Researcher: What surface of the target does the binder cover?

Modeller: A patch of strands and loops on galactoside O-acetyltransferase, mixing hydrophobic and charged side chains. The structures and binding effects here are inferred by computation, not observed.

Researcher: The target sequence is MNILKRLLKMKGNTPTVVYTSGGFNGKLIGKPDQIGDFSVINYGGDVIIGKNVKIGYGVIIISASTITGTDSSKYIKNPVKIGDNVEIGSNATVLPGVTIGDNATVGAGAVVTEDVPPNSVVVGVPAKVVKWKNKSES

The starting antibody Fv is VH: EVQLVESGGGLVQPGGSLRLSCAASGFTISNYEMHWVRQAPGKGLEWVAYIDVLVDETYYADSVKGRFTISADTSKNTAYLQMNSLRAEDTAVYYCARAPGTVVSGGYGLGYWGQGTLVTVSS VL: DIQMTQSPSSLSASVGDRVTITCRASQSISFKLAWYQQKPGKAPKLLIYSFNTLHSGVPSRFSGSRSGTDFTLTISSLQPEDFATYYCQQQKRGSPYTFGQGTKVEIK

In silico complex, binder last:
Amino acid sequence: MNILKRLLKMKGNTPTVVYTSGGFNGKLIGKPDQIGDFSVINYGGDVIIGKNVKIGYGVIIISASTITGTDSSKYIKNPVKIGDNVEIGSNATVLPGVTIGDNATVGAGAVVTEDVPPNSVVVGVPAKVVKWKNKSES
Amino acid sequence: EVQLVESGGGLVQPGGSLRLSCAASGFTISNYEMHWVRQAPGKGLEWVAYIDVLVDETYYADSVKGRFTISADTSKNTAYLQMNSLRAEDTAVYYCARAPGTVVSGGYGLGYWGQGTLVTVSS
Amino acid sequence: DIQMTQSPSSLSASVGDRVTITCRASQSISFKLAWYQQKPGKAPKLLIYSFNTLHSGVPSRFSGSRSGTDFTLTISSLQPEDFATYYCQQQKRGSPYTFGQGTKVEIK
Repeated sequence: MNILKRLLKMKGNTPTVVYTSGGFNGKLIGKPDQIGDFSVINYGGDVIIGKNVKIGYGVIIISASTITGTDSSKYIKNPVKIGDNVEIGSNATVLPGVTIGDNATVGAGAVVTEDVPPNSVVVGVPAKVVKWKNKSES
Repeated sequence: EVQLVESGGGLVQPGGSLRLSCAASGFTISNYEMHWVRQAPGKGLEWVAYIDVLVDETYYADSVKGRFTISADTSKNTAYLQMNSLRAEDTAVYYCARAPGTVVSGGYGLGYWGQGTLVTVSS
Repeated sequence: DIQMTQSPSSLSASVGDRVTITCRASQSISFKLAWYQQKPGKAPKLLIYSFNTLHSGVPSRFSGSRSGTDFTLTISSLQPEDFATYYCQQQKRGSPYTFGQGTKVEIK
């Protein structure tokens, strides 16, 4: 069986979602009810996930980074908190220190740089609120 | 029913120490931010400190940093405020408060309050 | 530190009046603002959190809004039980969670 045949027969238990601390001391509390292939959860700065969370394909969640620090050699630990009943669209990116409030929806391809209010829909780069959900619909 | 009951207030001399307790019932404190807020007689509200046990996070007002320590004992479902090097300006009613939702809810406010306990710092 | 400038410091109004109270933050606090009501001798009560979300059990005559760093509490039709002192508070991480100085709402 050559490499091409192996790739074409890929099924079953190959892990396609990455959970990593990135070599830091963070913890992962909770798990999404659904998470699409090729998603990454970096919990090096802590990631806390509420109930009934649905995450699409290729989503990147980062809780530890040196990219935005004033000292490029310094580690930044900023917990990411994801509320109950949150939906995160495919190819979205969630930056360190973000809290996504209960019942929020993050649109596909969004880059979430700041906290997302409860009961909101955010889209774009950087993500901005475009809609508030009807609270009478539960 | 969510309830918060503060205790440990009293009269203390400048430079002294007190420990305030906030006994919680109806919820598990490790799932919520717990806060202390004070109000000097006839004055407005002043935030003092918070704790989030789940991610080992504490933060303090500049006026109390280095002198006060917030902590929690999850086995007793109780938050504490250890107050050292007390000054006359620390005289206030001290309230314990809880966020409106869990640490992940994204709610910013103080949804539940105790009755308060009076601390008087006087010579 | 983030300063919360609340206005007016006091106001007089009649039952049935529409009342507005404003808070201005000295820098961006995003949506992280709460409104409280306090009556003499009692602990504060949360009215609105995350600038526009009504806390459980709070009457719908209370509402919150935002324009940039300016936040507004509105009471659409003032009731006798609404005469109290109102505070705003911001909760942006990385700074003390400062309150405004309060607004006393009195019977005209």

Numbering is sequential along each chain. H: and L: mark the binder's heavy and light chains, and target residues have no prefix. The starting design is the current lead, against which each round is judged. What does L:Phe31Met do?

Modeller: L:Phe31, in CDR-L1, rests against Asp115, Val116 and Pro117. Methionine is expected to reduce affinity sharply. No reliable pose emerges, perhaps because a flexible chain cannot replace the flat ring.

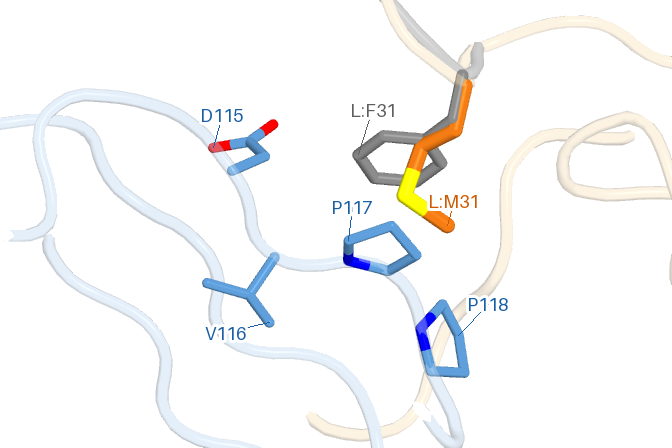
L:Phe31Met laid onto the earlier pose near Asp115 to Pro118, with the old side chain gray, the new one orange and target residues blue. The close-ups each come from a single predicted structure, whose polar contacts are dashed; the discussion ignores those that don't recur across predictions.

Researcher: And L:Phe31Leu, replacing the same ring?

Modeller: Another large predicted loss. Leucine touches Pro117 and Trp132 but leaves Asp115 and Val116, so hydrophobicity alone seems insufficient.

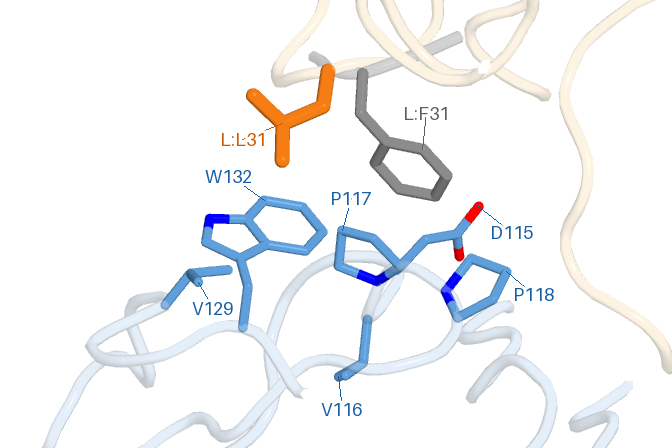
L:Phe31Leu with Asp115 to Pro118, Val129 and Trp132.

Researcher: What about H:Val55Asn with L:Phe51Pro?

Modeller: H:Val55, in CDR-H2, sits against Asp46, Ile48 and Pro79, while L:Phe51, in CDR-L2, meets Trp132. The pair is expected to reduce affinity greatly. The pose becomes uncertain; both substitutions remove nonpolar surface, and either could be responsible.

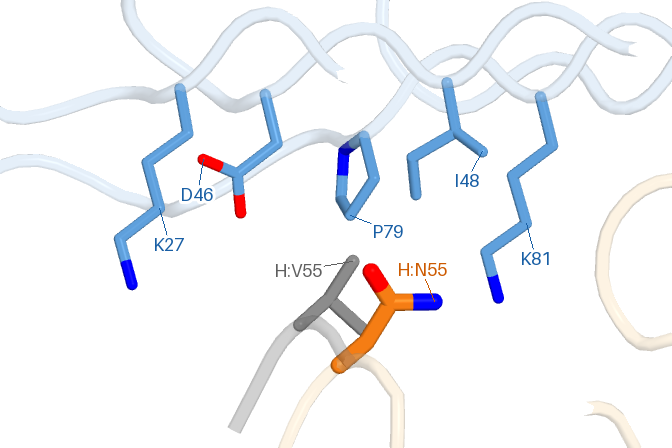
H:Val55Asn with Asp46, Ile48, Pro79 and neighbours.

Researcher: How does H:Tyr108Asn with L:Ser50Lys fare?

Modeller: H:Tyr108, in CDR-H3, hydrogen-bonds to Asp115, and L:Ser50 grazes Pro118. The predicted loss is large, with no dependable pose. Asparagine may be too short, or lysine too bulky.

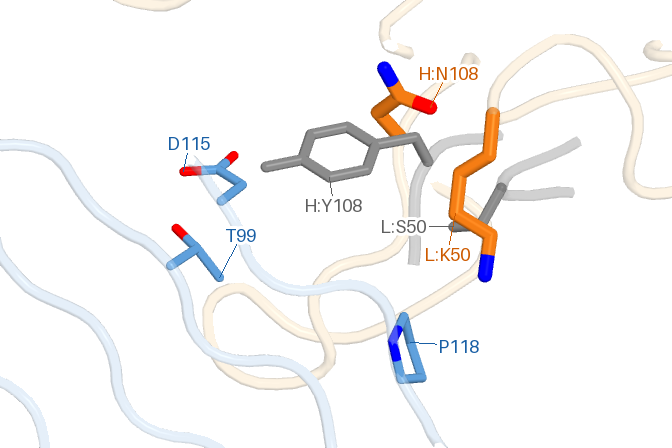
H:Tyr108Asn and L:Ser50Lys with Thr99, Asp115 and Pro118.

Researcher: What happens with L:Lys32His?

Modeller: L:Lys32 lies against Asp115 and forms a salt bridge with it. Histidine is expected to reduce affinity. It still touches and hydrogen-bonds to Asp115, but being mostly neutral, it probably cannot replace the charge pairing. The pose shifts, adding contacts with Pro118 while breaking hydrogen bonds from H:Ser105 to Asp102 and H:Tyr108 to Asp115.

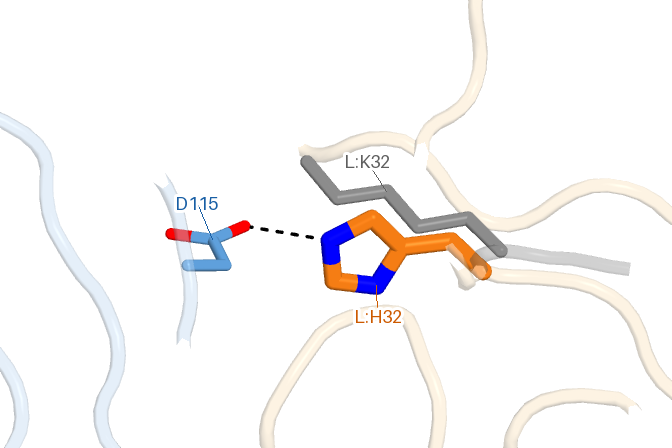
L:Lys32His beside Asp115.

Researcher: And H:Tyr108His together with L:Phe31Tyr?

Modeller: Both original residues contact Asp115, the tyrosine by a hydrogen bond and the phenylalanine by packing. The result is a steep predicted loss. Both positions keep a ring, yet the binder finds no convincing placement, so the cause is unclear.

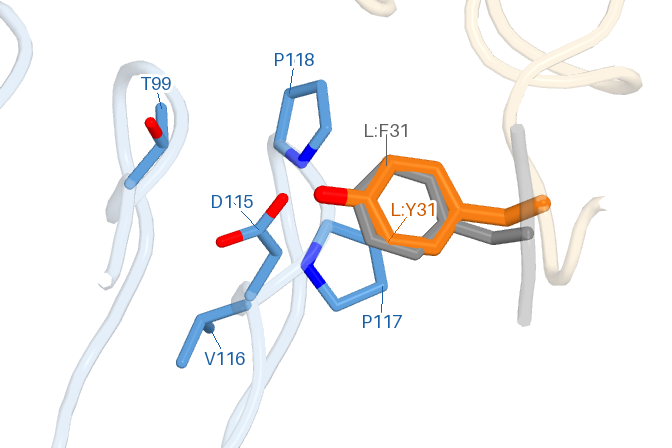
L:Phe31Tyr with Thr99 and Asp115 to Pro118.

Researcher: Suppose L:Phe31Tyr is paired with H:Val55Lys?

Modeller: That alters the contacts with Asp115 to Pro117 and with Asp46, Ile48 and Pro79. It is expected to reduce affinity severely, again without a trustworthy pose. The added hydroxyl is a shared suspect, but is never tested alone, and lysine may clash with nearby Lys81's charge.

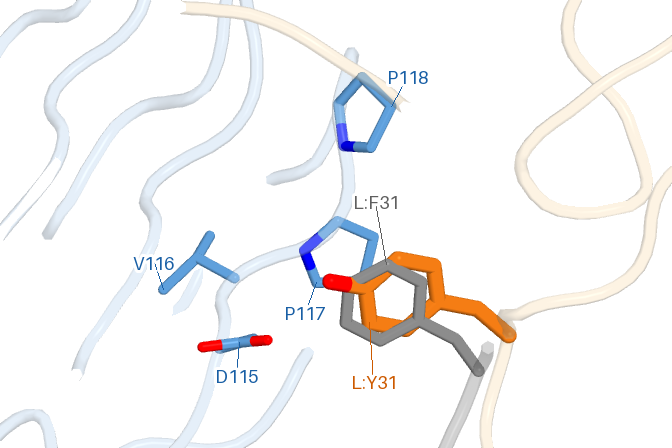
L:Phe31Tyr with Asp115 to Pro118.

Researcher: What does H:Gly106Pro do?

Modeller: This CDR-H3 glycine brushes Thr99, Gly101 and Pro118. Predicted affinity is essentially unchanged, and the starting design remains the current lead. Proline skims Lys81 and Thr99 in a shifted pose. New contacts with Pro118 and a hydrogen bond from L:Arg93 to Thr99 may offset the hydrogen bonds lost by H:Ser105 and H:Tyr108.

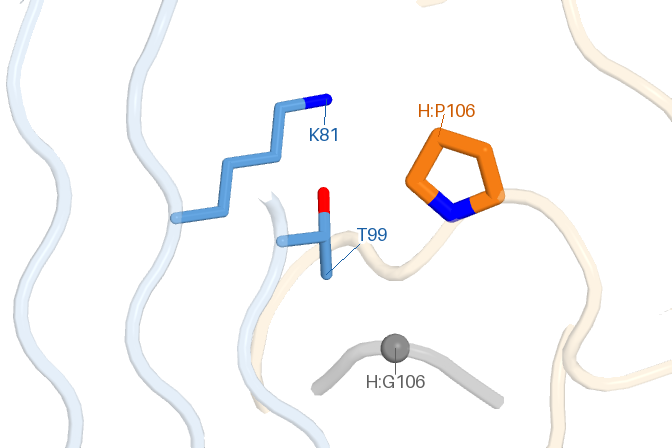
H:Gly106Pro near Lys81 and Thr99, with the old binder laid onto the new pose.

Researcher: How about H:Gly107Tyr with L:Phe51Trp?

Modeller: H:Gly107 only just reaches Pro118, and L:Phe51 leans on Trp132. Together they give a predicted gain, and both enter the current lead. The tyrosine packs against Pro118, H:Ser105 adds a hydrogen bond to Asp102, and the tryptophan makes no lasting target contact. Aromatic rings often suit proline, but neither substitution can be credited separately.

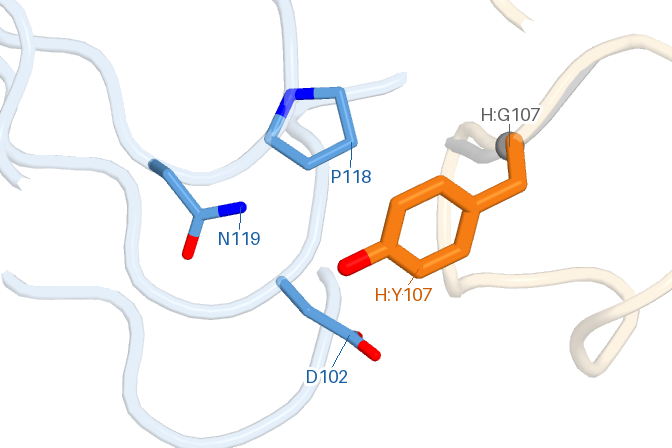
H:Gly107Tyr with Asp102, Pro118 and Asn119.

Researcher: What comes of L:Asn52Phe?

Modeller: L:Asn52, in CDR-L2, hydrogen-bonds to Ser136. Phenylalanine is expected to enhance affinity and is carried forward. It lies against Trp132 and Lys135, probably burying more surface than asparagine. H:Tyr107 also gains contacts with Asp102 and Asn119, and H:Val55 with Lys81, although H:Val104 leaves Ile82 and H:Ser105 loses its added hydrogen bond.

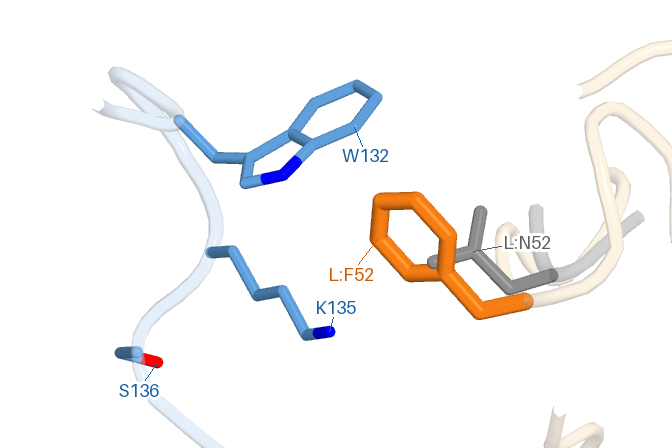
L:Asn52Phe with Trp132, Lys135 and Ser136.

Researcher: And H:Leu54His?

Modeller: H:Leu54, in CDR-H2, makes a backbone hydrogen bond to Lys27, and in the starting design also packs against Ile29 and Ile48. This round brings a predicted loss. Histidine keeps the bond and touches both isoleucines, while H:Val104 regains Ile82 and H:Val55 leaves Lys81. A flat ring may fit these branched side chains less well.

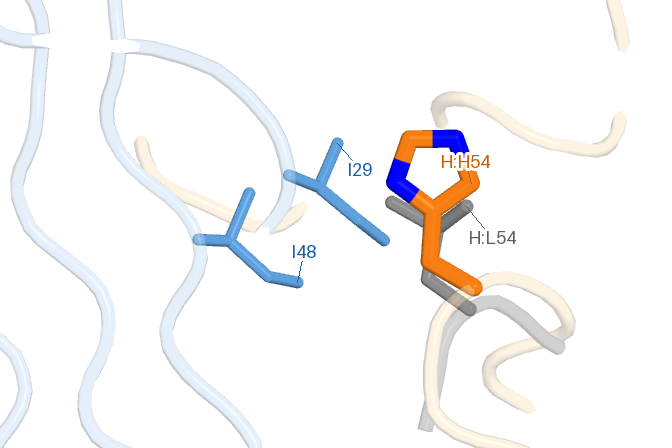
H:Leu54His with Ile29 and Ile48.

Researcher: What if we take L:Phe52Ser?

Modeller: That removes the ring lying against Trp132 and Lys135, and is expected to reduce affinity. Serine holds no steady contact, and H:Tyr107 and H:Val55 lose their packing with Asp102 and Lys81 respectively. This supports the idea that the position needs bulk.

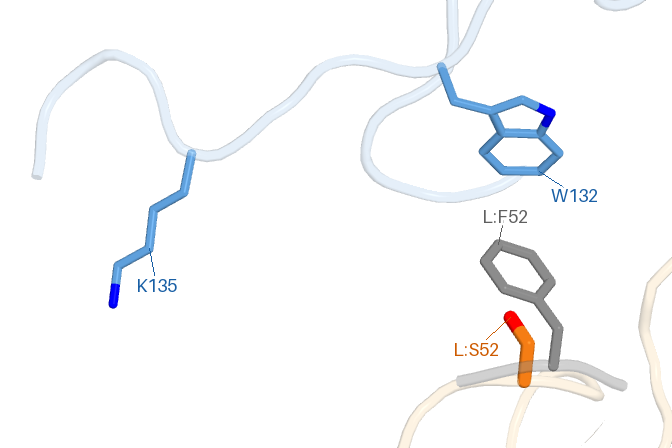
L:Phe52Ser with Trp132 and Lys135.

Researcher: How does H:Leu54Phe compare?

Modeller: Replacing the leucine bonded to Lys27 gives a large predicted loss. Phenylalanine keeps that backbone bond and packs against Ile29 and Ile48, so the contacts do not explain the drop. Ring shape may again be the difficulty.

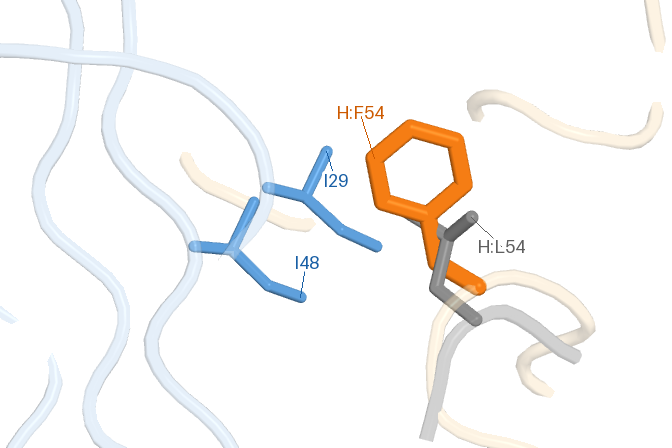
H:Leu54Phe with Ile29 and Ile48.

Researcher: What about H:Glu33Tyr?

Modeller: H:Glu33, in CDR-H1, has no persistent contact with the target. Tyrosine is expected to enhance affinity and joins the current lead. It hydrogen-bonds to Lys81, which already pairs with H:Asp52. Its longer reach probably matters more here than glutamate's complementary charge.

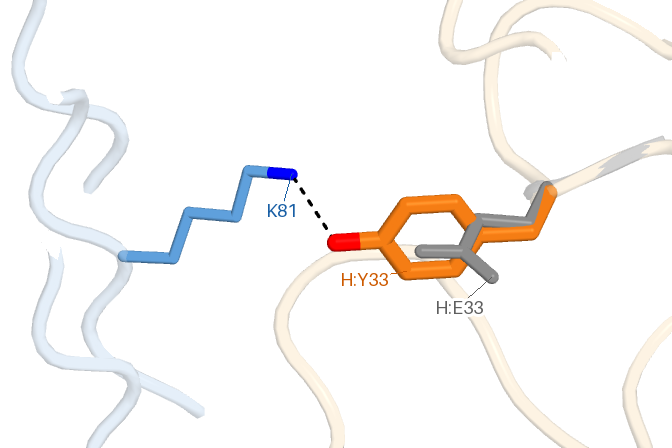
H:Glu33Tyr beside Lys81.

Researcher: And H:Leu54Tyr with L:His55Leu?

Modeller: H:Leu54 bonds to Lys27 and nestles against Ile29 and Ile48, while L:His55 makes no regular target contact. The pair yields a predicted loss. Tyrosine keeps the same partners and the new leucine finds none. That fits the other rings at H:54, though the light-chain substitution may contribute.

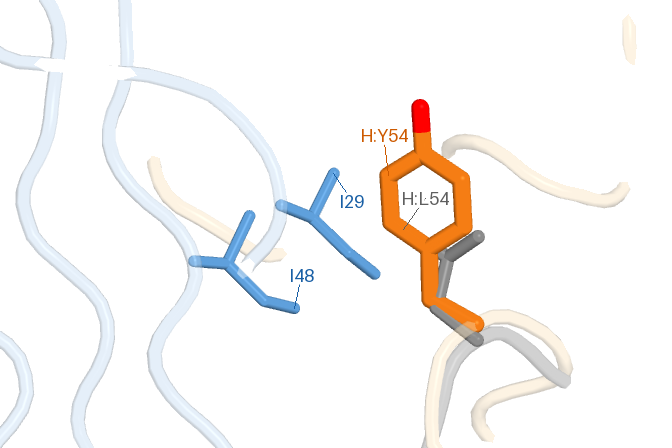
H:Leu54Tyr with Ile29 and Ile48.

Researcher: What does H:Val103Met do?

Modeller: H:Val103, in CDR-H3, lightly touches Lys81 and Thr99. Methionine is expected to reduce affinity. It packs against Lys81, so the loss has no obvious cause in the contacts, though it could crowd that lysine's polar partners.

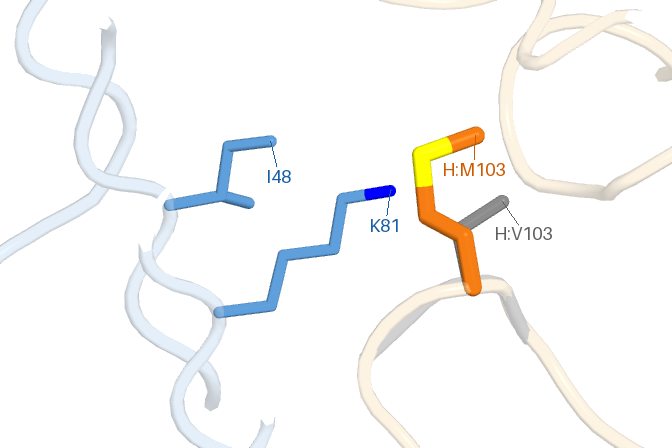
H:Val103Met with Ile48 and Lys81.

Researcher: Which design comes out best overall?

Modeller: The one carrying H:Glu33Tyr, H:Gly107Tyr, L:Phe51Trp and L:Asn52Phe. It shows a large predicted gain over the start, with a confidently modelled interface.

Its sequence is VH: EVQLVESGGGLVQPGGSLRLSCAASGFTISNYYMHWVRQAPGKGLEWVAYIDVLVDETYYADSVKGRFTISADTSKNTAYLQMNSLRAEDTAVYYCARAPGTVVSGYYGLGYWGQGTLVTVSS VL: DIQMTQSPSSLSASVGDRVTITCRASQSISFKLAWYQQKPGKAPKLLIYSWFTLHSGVPSRFSGSRSGTDFTLTISSLQPEDFATYYCQQQKRGSPYTFGQGTKVEIK

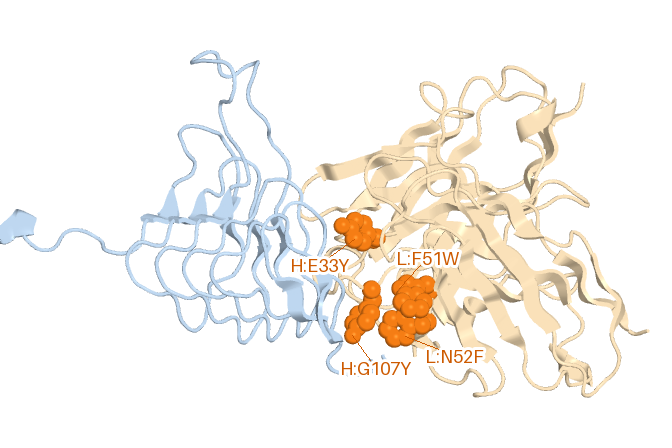
The final complex, with the target pale blue, the binder pale orange and side chains differing from the start as orange spheres.

Researcher: So what does this target want from a binder?

Modeller: The predictions favor aliphatic side chains around Ile48, supplied by H:Leu54, H:Val55 and H:Val104. Lys81 takes an acid at H:Asp52 and a hydroxyl at H:Tyr33, while Asp115 takes a positive charge at L:Lys32. H:Ser105 pairs backbone to backbone with Asp102.

They also favor aromatic rings on the neighbouring surface: L:Phe31 along Asp115 to Pro118, H:Tyr107 against Pro118 with a hydrogen bond to Asn119, and L:Phe52 on Trp132.

They argue against rings at H:54, aliphatic replacements at L:31, histidine at L:32, small polar residues at L:52 and methionine at H:103. Substitutions at H:55 and H:108 warrant caution too, although their predicted losses arise only in pairs.